# Reading a Nanobody Interface on the Toxin RelE, Variant by Variant

The target is RelE, the toxin of a toxin-antitoxin module, from Bifidobacteriaceae: MPKPPFYSPIYLRDVKKYKQKHYDIEQVINIVRLICNGADSRELATYRDHILKGSYKGVHELHVSADVLLLYQVKEDCIIFLRLGSHDDLF

The binder is a nanobody, a single antibody domain, numbered here sequentially along its chain: EVQLVESGGGLVQPGGSLRLSCAASGGTSDDTVDGWFRQAPGKEREFVAAIALLLDITAYADSVKGRFTISADNSKNTAYLQMNSLKPEDTAVYYCAKVGDDGDLDWGQGTLVTVSS

Predicted starting complex, target first:
């Protein structure tokens, strides 16, 4: 079943920063659509999608590009997008 | 802590219209209302509509597409759900929601919409 996207306030600020840098946000939007529509594991594996451990248990880390990560959580009735940024900015 | 307060529910005949409002209070001016869910008696809560103005994105459940319109006024921390061509199947308690600082959804108390002839 498709799940609707929801965006944390921090994620929205992250996206705004990347738009101001002229990053291709359309690729992020397309990946968000894939996640919400239940993209198969092969398609998400292309982006090295994986679940973080430890204090971030249950949070997915996905590589939009070499230097840009997307963090999100899958909930029962929605997907919550948490962060967009480089490894150093997020961790 | 942010409180979400829904309003605008009521009794309406099939084919009628209602406009729901959801105001966020007790938080900062940066707190936004992000969407609407509903729960009919004896059913699971279901997604209705979502909005992210900064991204120019809206999303709707298939059951309401073309009939419901979500909008927001972030200067008032308020979201609206315009419900047109209402059907008895739309009868439910409608809840607004926002993403909290912890990454979970925060919910309002709900407003009842009854569509009945």
């Amino acid at each position: 079943m498709p799940k609707p996207p929801f965006y944390s306030p921090i994620y929205l600020r992250d996206v705004k920063k990347y738009k101001q840098k002229h990053y291709d946000i359309e690729q992020v939007i397309n990946i968000v659509r894939l996640i919400c529509n239940g993209a198969d594991s092969r398609e998400l594996a292309t982006y090295r999608d994986h679940i973080l451990k430890g204090s971030y248990k249950g949070v997915h880390e996905l590589h939009v590009s070499a230097d840009v990560l997307l963090l999100y959580q899958v909930k029962e009735d929605c997907i919550i997008f948490l962060r967009l940024g480089s490894h150093d900015d997020l961790f | 802590e942010v409180q979400l307060v829904e309003s605008g529910g009521g009794l309406v005949q099939p084919g009628g219209s209602l406009r729901l409002s959801c105001a966020a209070s007790g938080g900062t001016s940066d707190d936004t209302v992000d969407g609407w869910f509903r729960q009919a008696p004896g059913k699971e809560r279901e997604f209705v509509a979502a909005i992210a103005l900064l991204l120019d994105i809206t999303a709707y459940a298939d059951s309401v597409k073309g009939r419901f319109t979500i909008s927001a006024d972030n200067s008032k921390n308020t979201a609206y759900l315009q419900m047109n061509s209402l059907k008895p199947e739309d009868t439910a308690v409608y809840y607004c929601a926002k993403v909290g600082d912890d990454g979970d959804l925060d919910w309002g108390q709900g407003t009842l919409v009854t569509v009945s002839s």

The site combines a greasy surface with a few charges. Target residues Pro4, Pro5, Phe6 and Tyr7 form its center, Leu12 and Val15 lie on a helix to one side, and Ile80 and Leu82 sit on a strand. Lys75 and Asp77 supply opposite charges.

In the starting design, Phe37, Phe47, Ala50, Val99 and Leu105 of the binder contact Phe6, while Ala52 and Leu55 reach Tyr7. Leu54 and Leu55 meet Leu12. Arg45 pairs with Asp77, and Asp104 with Lys75. Structures and binding outcomes alike are computed estimates from predicted interfaces; nothing here has been measured.

## 1. p.Val99Arg with p.Leu105Ala

Both mutations fall in CDR3. Val99 touches Phe6, Tyr7, Ser8 and Ile80 of the target, and Leu105 touches Phe6 and Cys78. The variant is far less likely to bind, by the model, so the starting design remains the best design so far. No dependable pose emerges, so new contacts cannot be read. Swapping one apolar side chain for a charged one and trimming another probably costs greasy contact, but the two effects are not separated.

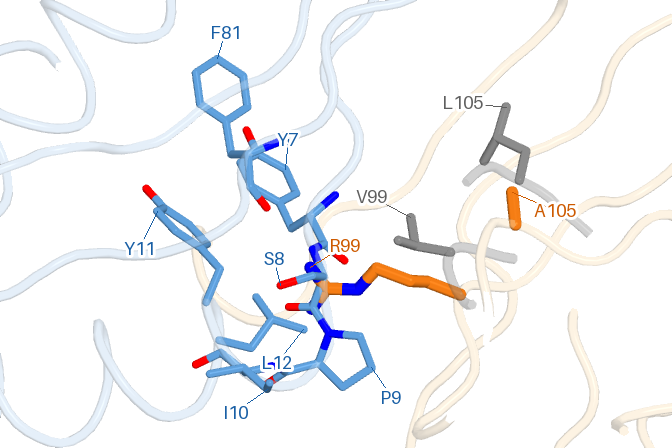
p.Val99Arg and p.Leu105Ala laid onto the earlier pose, with old side chains gray, new ones orange, and target residues including Tyr7, Ser8, Leu12 and Phe81 blue. These views use one predicted model apiece and draw its polar contacts as dashes; the description keeps to bonds found in a majority of the models.

## 2. p.Leu53Pro with p.Asp104Asn

Leu53, in CDR2, has no steady contact with the target. Asp104, in CDR3, forms a salt bridge with target Lys75. By the model, this variant is about as likely to bind as the best design so far, which stays unchanged. Pro53 also makes no steady contact, and neither does Asn104, which lacks the charge to pair with Lys75. Arg45 loses Asp77 and Leu105 loses Cys78, while binder Asp101 gains contacts with Pro9 and Ile10. These gains may offset the losses.

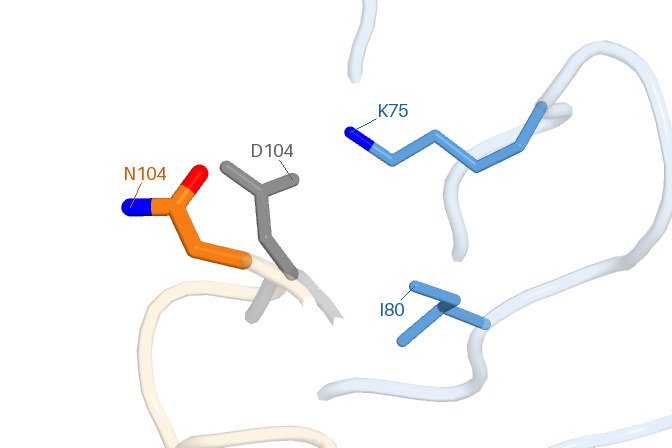
p.Asp104Asn beside target residues Lys75 and Ile80.

## 3. p.Val99Ser with p.Asp104Thr

Here CDR3 changes at two contact positions: Val99, against Phe6, Tyr7, Ser8 and Ile80, and Asp104, paired with Lys75. The model rates the variant less likely to bind, and it is not carried forward. Again the prediction offers no trustworthy pose to compare. Serine is smaller and more polar than valine, which probably suits this greasy patch less well, though the lost charge at 104 may also contribute.

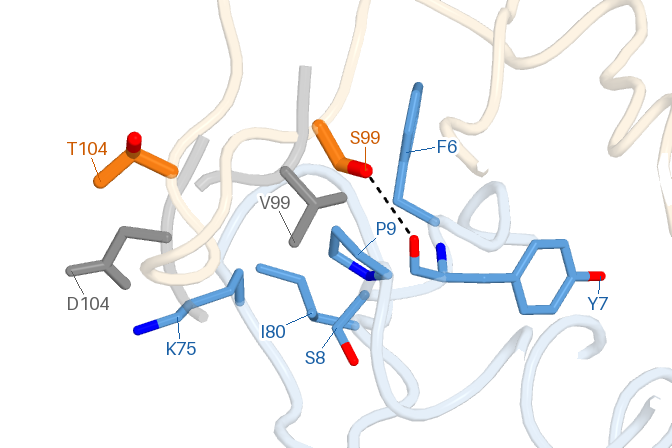
p.Val99Ser and p.Asp104Thr near target residues Phe6, Tyr7, Ser8, Pro9, Lys75 and Ile80.

## 4. p.Val33Ser

Val33 lies in CDR1 and has no steady contact with the target. With this single mutation, the design becomes far more likely to bind, by the model, and it is now the best design so far. Ser33 rests against Phe6 and Tyr7, and its side chain hydrogen-bonds to the backbone of Tyr7; the two residues also bond backbone to backbone. Asp34 gives up its packing on Phe6. The likely reason is that serine's small hydroxyl offers a hydrogen bond that valine's side chain cannot.

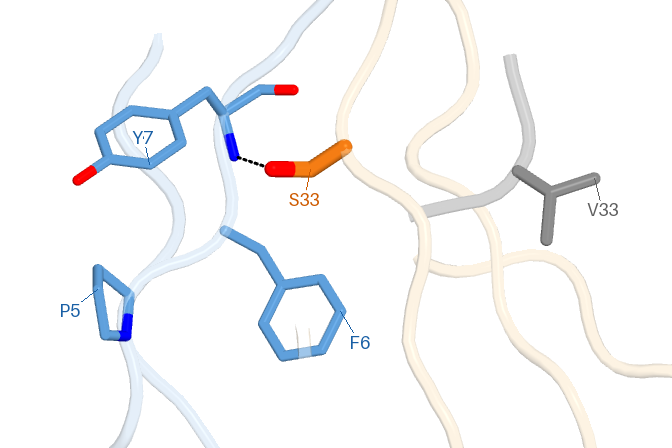
p.Val33Ser near target residues Pro5, Phe6 and Tyr7, with the old binder laid onto the new pose.

## 5. p.Leu55Ile with p.Gly103Asp

Leu55, in CDR2, packs against target Leu12 and Val15. Gly103, in CDR3, makes only marginal contact with Gln73, Lys75, Ile80 and Leu82. The pair is more likely to bind, by the model, and both mutations are carried forward. Ile55 keeps its helix contacts and adds Tyr7, while Asp103 packs against Leu82. Nearby, Asp104 now also packs on Lys75, and Trp107 reaches Asp77. Isoleucine preserves the apolar character at 55, and aspartate brings negative charge near Lys75; either may help, and the variant cannot say which matters more.

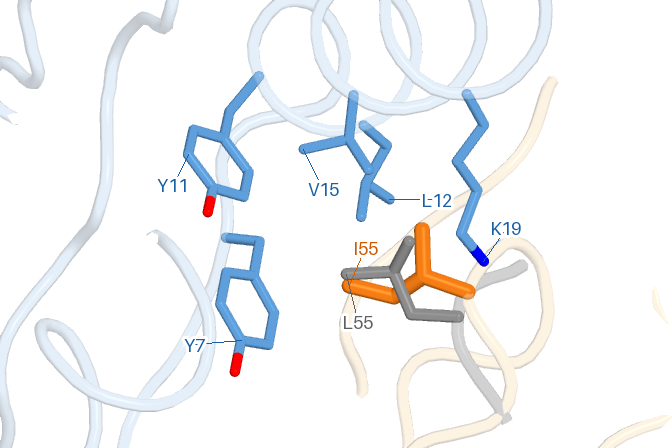
p.Leu55Ile near target residues Tyr7, Tyr11, Leu12, Val15 and Lys19.

## 6. p.Ile57Tyr with p.Leu105Trp

Ile57, in CDR2, only grazes Tyr7, whereas Leu105, in CDR3, sits on Phe6 and Cys78. This variant is far less likely to bind, by the model, and the best design so far stands. Tyr57 finds Pro4 and Pro5, and Trp105 retains both of its predecessor's contacts, but the whole pose shifts. Ile55 loses Leu12 and Val15, and Asp104 no longer packs on Lys75. The added bulk of two large aromatic residues probably drives the shift, though their shares are unknown.

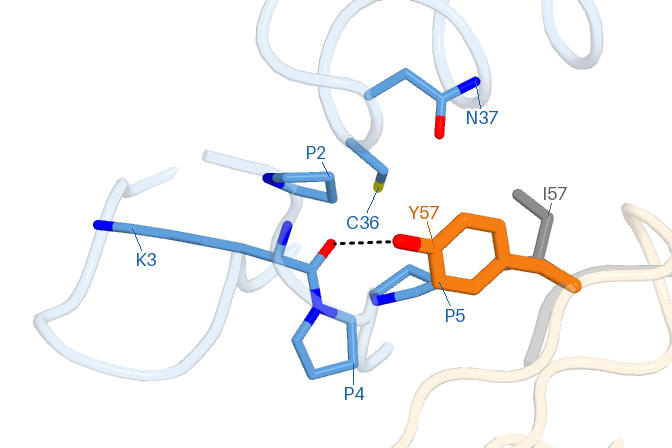
p.Ile57Tyr near target residues Pro2, Lys3, Pro4, Pro5, Cys36 and Asn37, with the old binder laid onto the new pose.

## 7. p.Asp103Ser with p.Asp104Lys

These CDR3 neighbors have distinct roles: Asp103 packs on Leu82, and Asp104 both packs on and forms a salt bridge with Lys75. The variant is less likely to bind, by the model, and is set aside. Ser103 makes only slight contact, Lys104 merely brushes Ile80, and Trp107 loses Asp77. Placing a positive charge near Lys75 probably replaces attraction with repulsion, although the change at 103 is not ruled out as a cause.

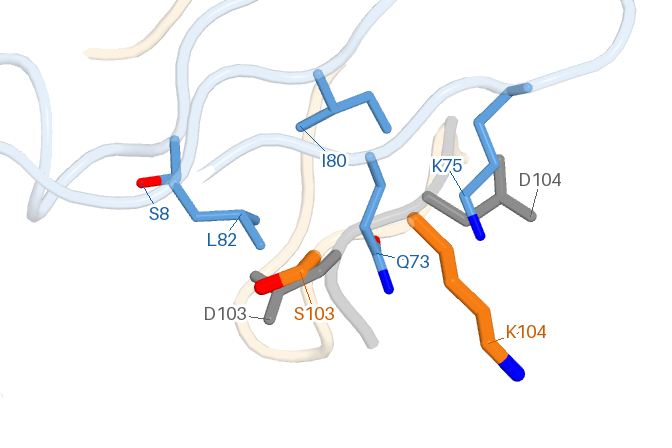
p.Asp103Ser and p.Asp104Lys near target residues Ser8, Gln73, Lys75, Ile80 and Leu82.

## 8. p.Asp56Gly

Asp56 belongs to CDR2 but has no steady contact with the target. Its replacement leaves the design about as likely to bind, by the model, and the best design so far is kept. Gly56 makes no steady contact either, which fits the lack of change.

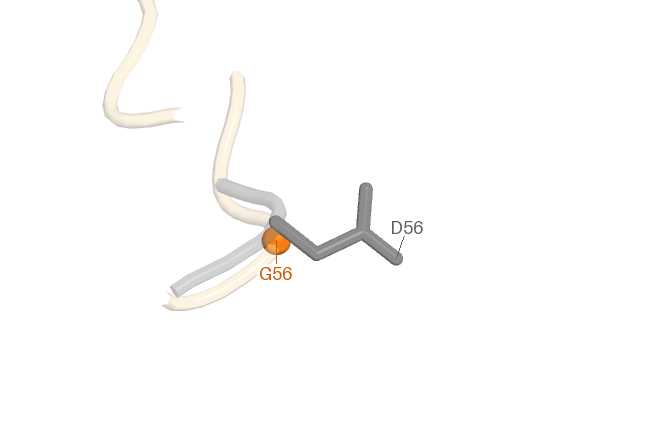
p.Asp56Gly, with no target residue close enough to be drawn.

## 9. p.Ile57Ser with p.Asp102Ser

Ile57 still only grazes Tyr7, and Asp102, in CDR3, has no steady contact with the target. The variant is more likely to bind, by the model, and becomes the best design so far with both mutations. Ser57 packs on Tyr7 and hydrogen-bonds to it; Ser102 remains without steady contact, and Trp107 loses Asp77. The small polar side chain at 57 is a plausible source of the gain, but the pair is not split, so a contribution from 102 remains possible.

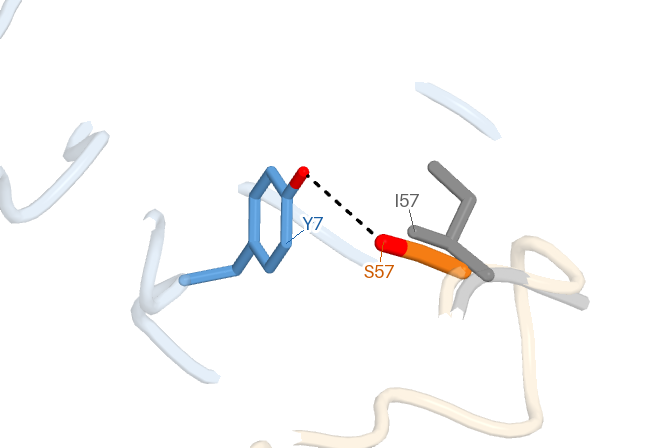
p.Ile57Ser beside target residue Tyr7.

## 10. p.Asp34Met with p.Leu53Thr

Asp34, in CDR1, lightly touches Phe6, and Leu53 has no steady contact. By the model, the likelihood of binding is about unchanged, so neither mutation is kept. Met34 still touches Phe6 lightly, and Thr53 contacts nothing steadily. Elsewhere, Ser33 loses its side-chain bond and packing at Tyr7, and Ile55 loses Leu12. In return, Asp30 forms a salt bridge with Lys16, while Leu54 packs on Val15 and hydrogen-bonds through its backbone to Lys19. Gains and losses may roughly cancel.

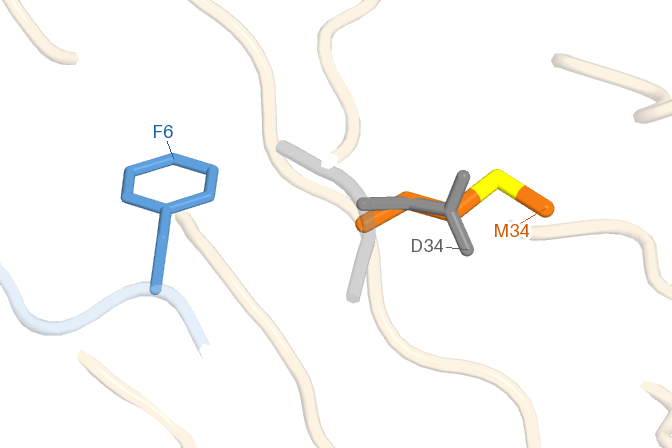
p.Asp34Met beside target residue Phe6.

## 11. p.Asp34Asn with p.Ala52Lys

Asp34 again has its light touch on Phe6, while Ala52, in CDR2, packs on Tyr7. This variant is far less likely to bind, by the model, leaving the best design so far in place. Asn34 touches Phe6 as lightly as before, and Lys52 packs on Pro5 and Tyr7. However, Ser33 loses its side-chain bond and packing at Tyr7, and Ala50 loses Phe6. A long, charged lysine in place of a small alanine probably disturbs this crowded, apolar area, but p.Asp34Asn is not cleared of blame.

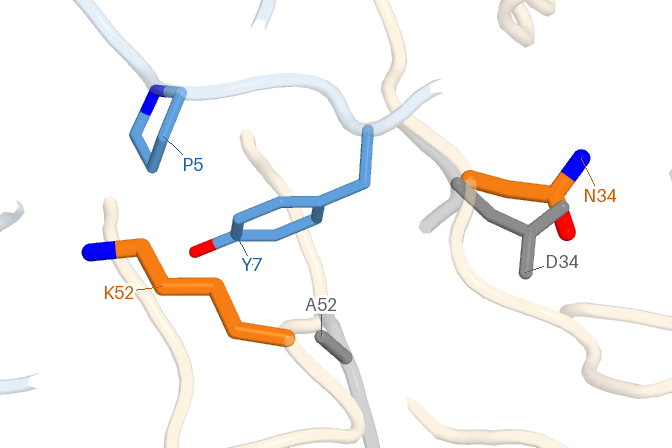
p.Asp34Asn and p.Ala52Lys near target residues Pro5 and Tyr7, with the old binder laid onto the new pose.

## 12. p.Asp104Gln

Asp104 packs on Lys75 and pairs with its charge. With glutamine there, the design is about as likely to bind, by the model, and aspartate is retained. Gln104 has only slight contact with Lys75 and Ile80, while the backbone of Asp103 gains a hydrogen bond to Lys75. That new bond may partly make up for the lost salt bridge.

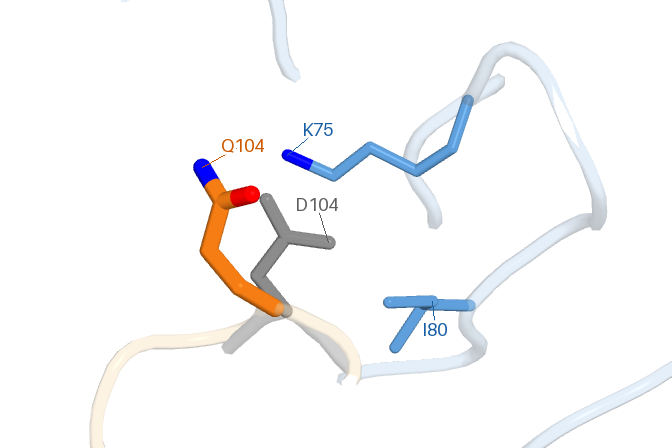
p.Asp104Gln beside target residues Lys75 and Ile80.

## 13. p.Leu53Thr with p.Asp56Gly

Neither CDR2 residue, Leu53 or Asp56, has steady contact with the target. Together, the mutations make no real difference to the likelihood of binding, by the model, and the best design so far stays. Thr53 and Gly56 are equally without steady contacts, consistent with positions outside the working interface.

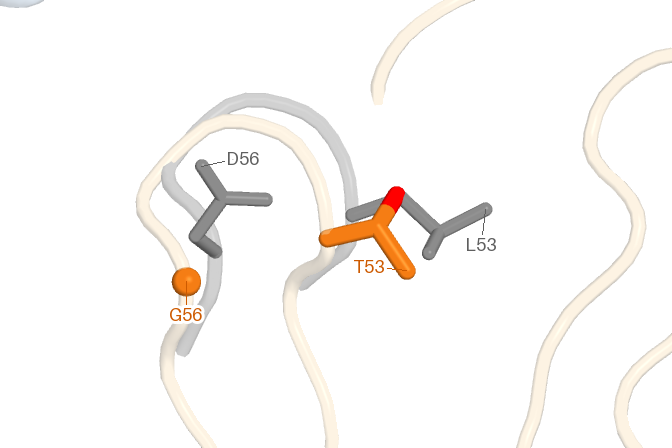
p.Leu53Thr and p.Asp56Gly, with no target residue close enough to be drawn.

## 14. p.Leu53Thr with p.Asp104Gln

Leu53 contacts nothing steadily; Asp104 holds Lys75 by packing and charge. The variant is about as likely to bind, by the model, and is not adopted. Thr53 stays clear of the target, and Gln104 keeps only faint contact with Lys75 and Ile80. The uncharged but polar glutamine appears tolerable here, as it does without the change at 53.

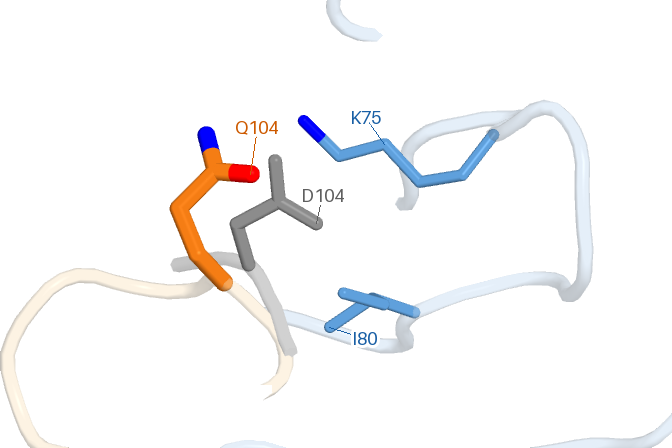
p.Asp104Gln, from the variant with p.Leu53Thr, beside target residues Lys75 and Ile80.

## 15. p.Ser33Lys with p.Ala50Val

Ser33 packs on Tyr7 and bonds through its side chain to that residue's backbone. Ala50, in CDR2, packs on Phe6. The variant is far less likely to bind, by the model, and the best design so far is unchanged. Lys33 packs on Leu12 instead, and Val50 keeps Phe6, but Ser57 loses both its bond and its packing at Tyr7. Both new side chains are larger, which probably upsets the fit; the separate costs are unknown.

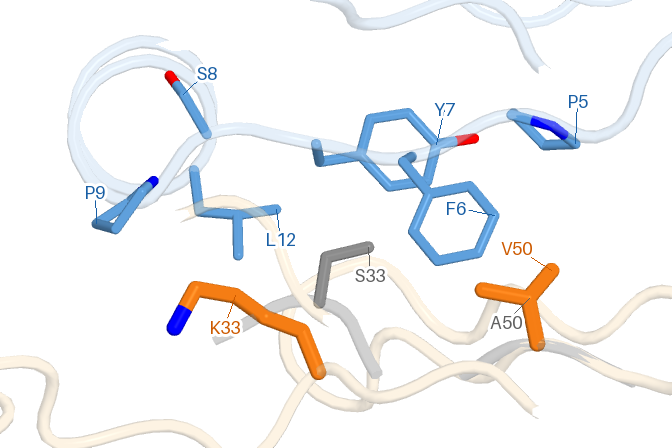
p.Ser33Lys and p.Ala50Val near target residues Pro5, Phe6, Tyr7, Ser8, Pro9 and Leu12.

## 16. p.Asp56Gly

This mutation recurs, now in a background that carries Ser57 and Ser102. Asp56 still lacks steady contact with the target. The result is about as likely to bind, by the model, so aspartate remains. Gly56 touches nothing steadily, and although Leu54 loses its packing on Lys16, that loss has no clear predicted cost.

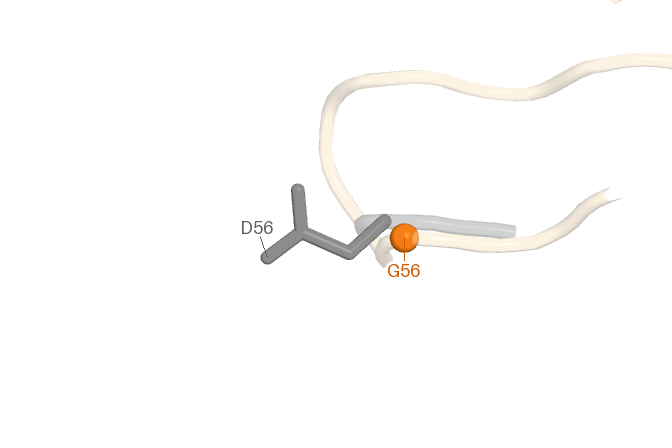
p.Asp56Gly in the later background, with no target residue close enough to be drawn.

## 17. p.Ala50Leu with p.Ile55Val

Ala50 packs on Phe6, and Ile55 spans Tyr7, Leu12 and Val15. The variant is far less likely to bind, by the model, and neither mutation is kept. Leu50 touches Pro5 as well as Phe6, yet Val55 retains only Leu12, and Ser57 again loses Tyr7. Extra bulk at 50 and a shorter side chain at 55 are both plausible causes, and they are not separated.

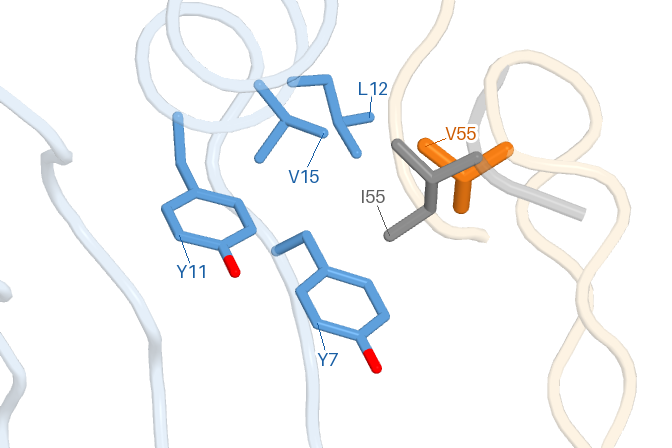
p.Ile55Val near target residues Tyr7, Tyr11, Leu12 and Val15.

## 18. p.Ala50Tyr

Ala50 packs on Phe6, and here it changes alone. The variant is far less likely to bind, by the model, and alanine stays. Tyr50 packs on Pro5 rather than Phe6, and Ser57 loses its bond and packing at Tyr7. The large tyrosine probably does not fit where the small alanine does.

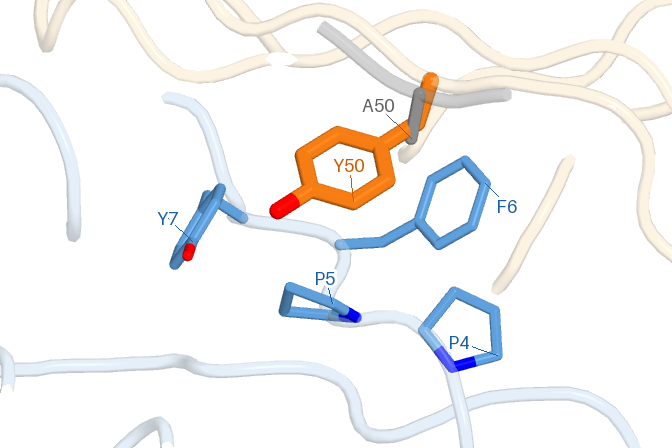
p.Ala50Tyr near target residues Pro4, Pro5, Phe6 and Tyr7.

## The final design

The best design overall carries p.Val33Ser, p.Leu55Ile, p.Ile57Ser, p.Asp102Ser and p.Gly103Asp: EVQLVESGGGLVQPGGSLRLSCAASGGTSDDTSDGWFRQAPGKEREFVAAIALLIDSTAYADSVKGRFTISADNSKNTAYLQMNSLKPEDTAVYYCAKVGDSDDLDWGQGTLVTVSS

It is far more likely to bind than the starting design, by the model. Ser33 and Ser57 both engage Tyr7, Ile55 covers Tyr7, Leu12 and Val15, and Asp103 packs on Leu82. The original contacts of Phe37, Phe47 and Ala50 with Phe6 persist, as do the salt bridges from Arg45 to Asp77 and from Asp104 to Lys75.

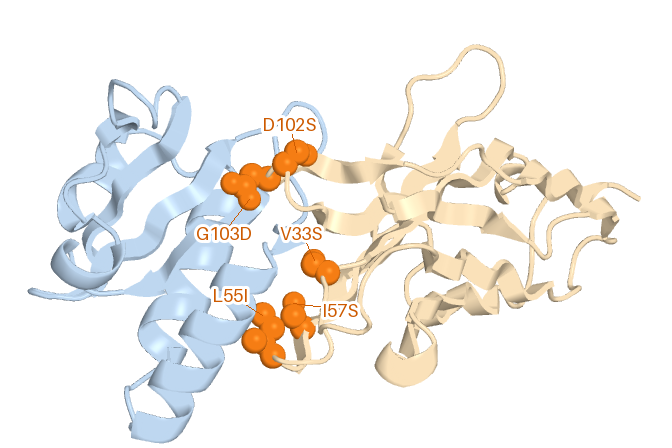
The whole final complex, with the target pale blue, the binder pale orange, and side chains that differ from the start shown as orange spheres.

## What this target wants from a binder

The predictions favor a close-fitting, mostly apolar surface over Phe6 and Tyr7, with a few well-placed polar groups. The clearest lessons come from single mutations: a small serine at 33 helps greatly, and tyrosine at 50 hurts greatly. Valine and leucine at 50 also appear only in much weaker variants, though each has a partner mutation, so a small alanine is the safest choice there.

Other lessons are more tentative because the mutations came in pairs. Position 55 seems to want an apolar side chain that reaches Leu12 and Val15, with isoleucine favored. Serine at 57 looks promising, and tyrosine there looks risky. Valine at 99 and leucine at 105 are best left alone, as is alanine at 52, where lysine accompanies a large loss.

Near Lys75, aspartate at 104 can be replaced by glutamine with little predicted change, so its salt bridge does not seem essential; lysine is best avoided. Aspartate at 103 belongs to an improved pair. Positions 53 and 56 have no steady contact and tolerate the changes seen here, which makes them poor places to look for large gains.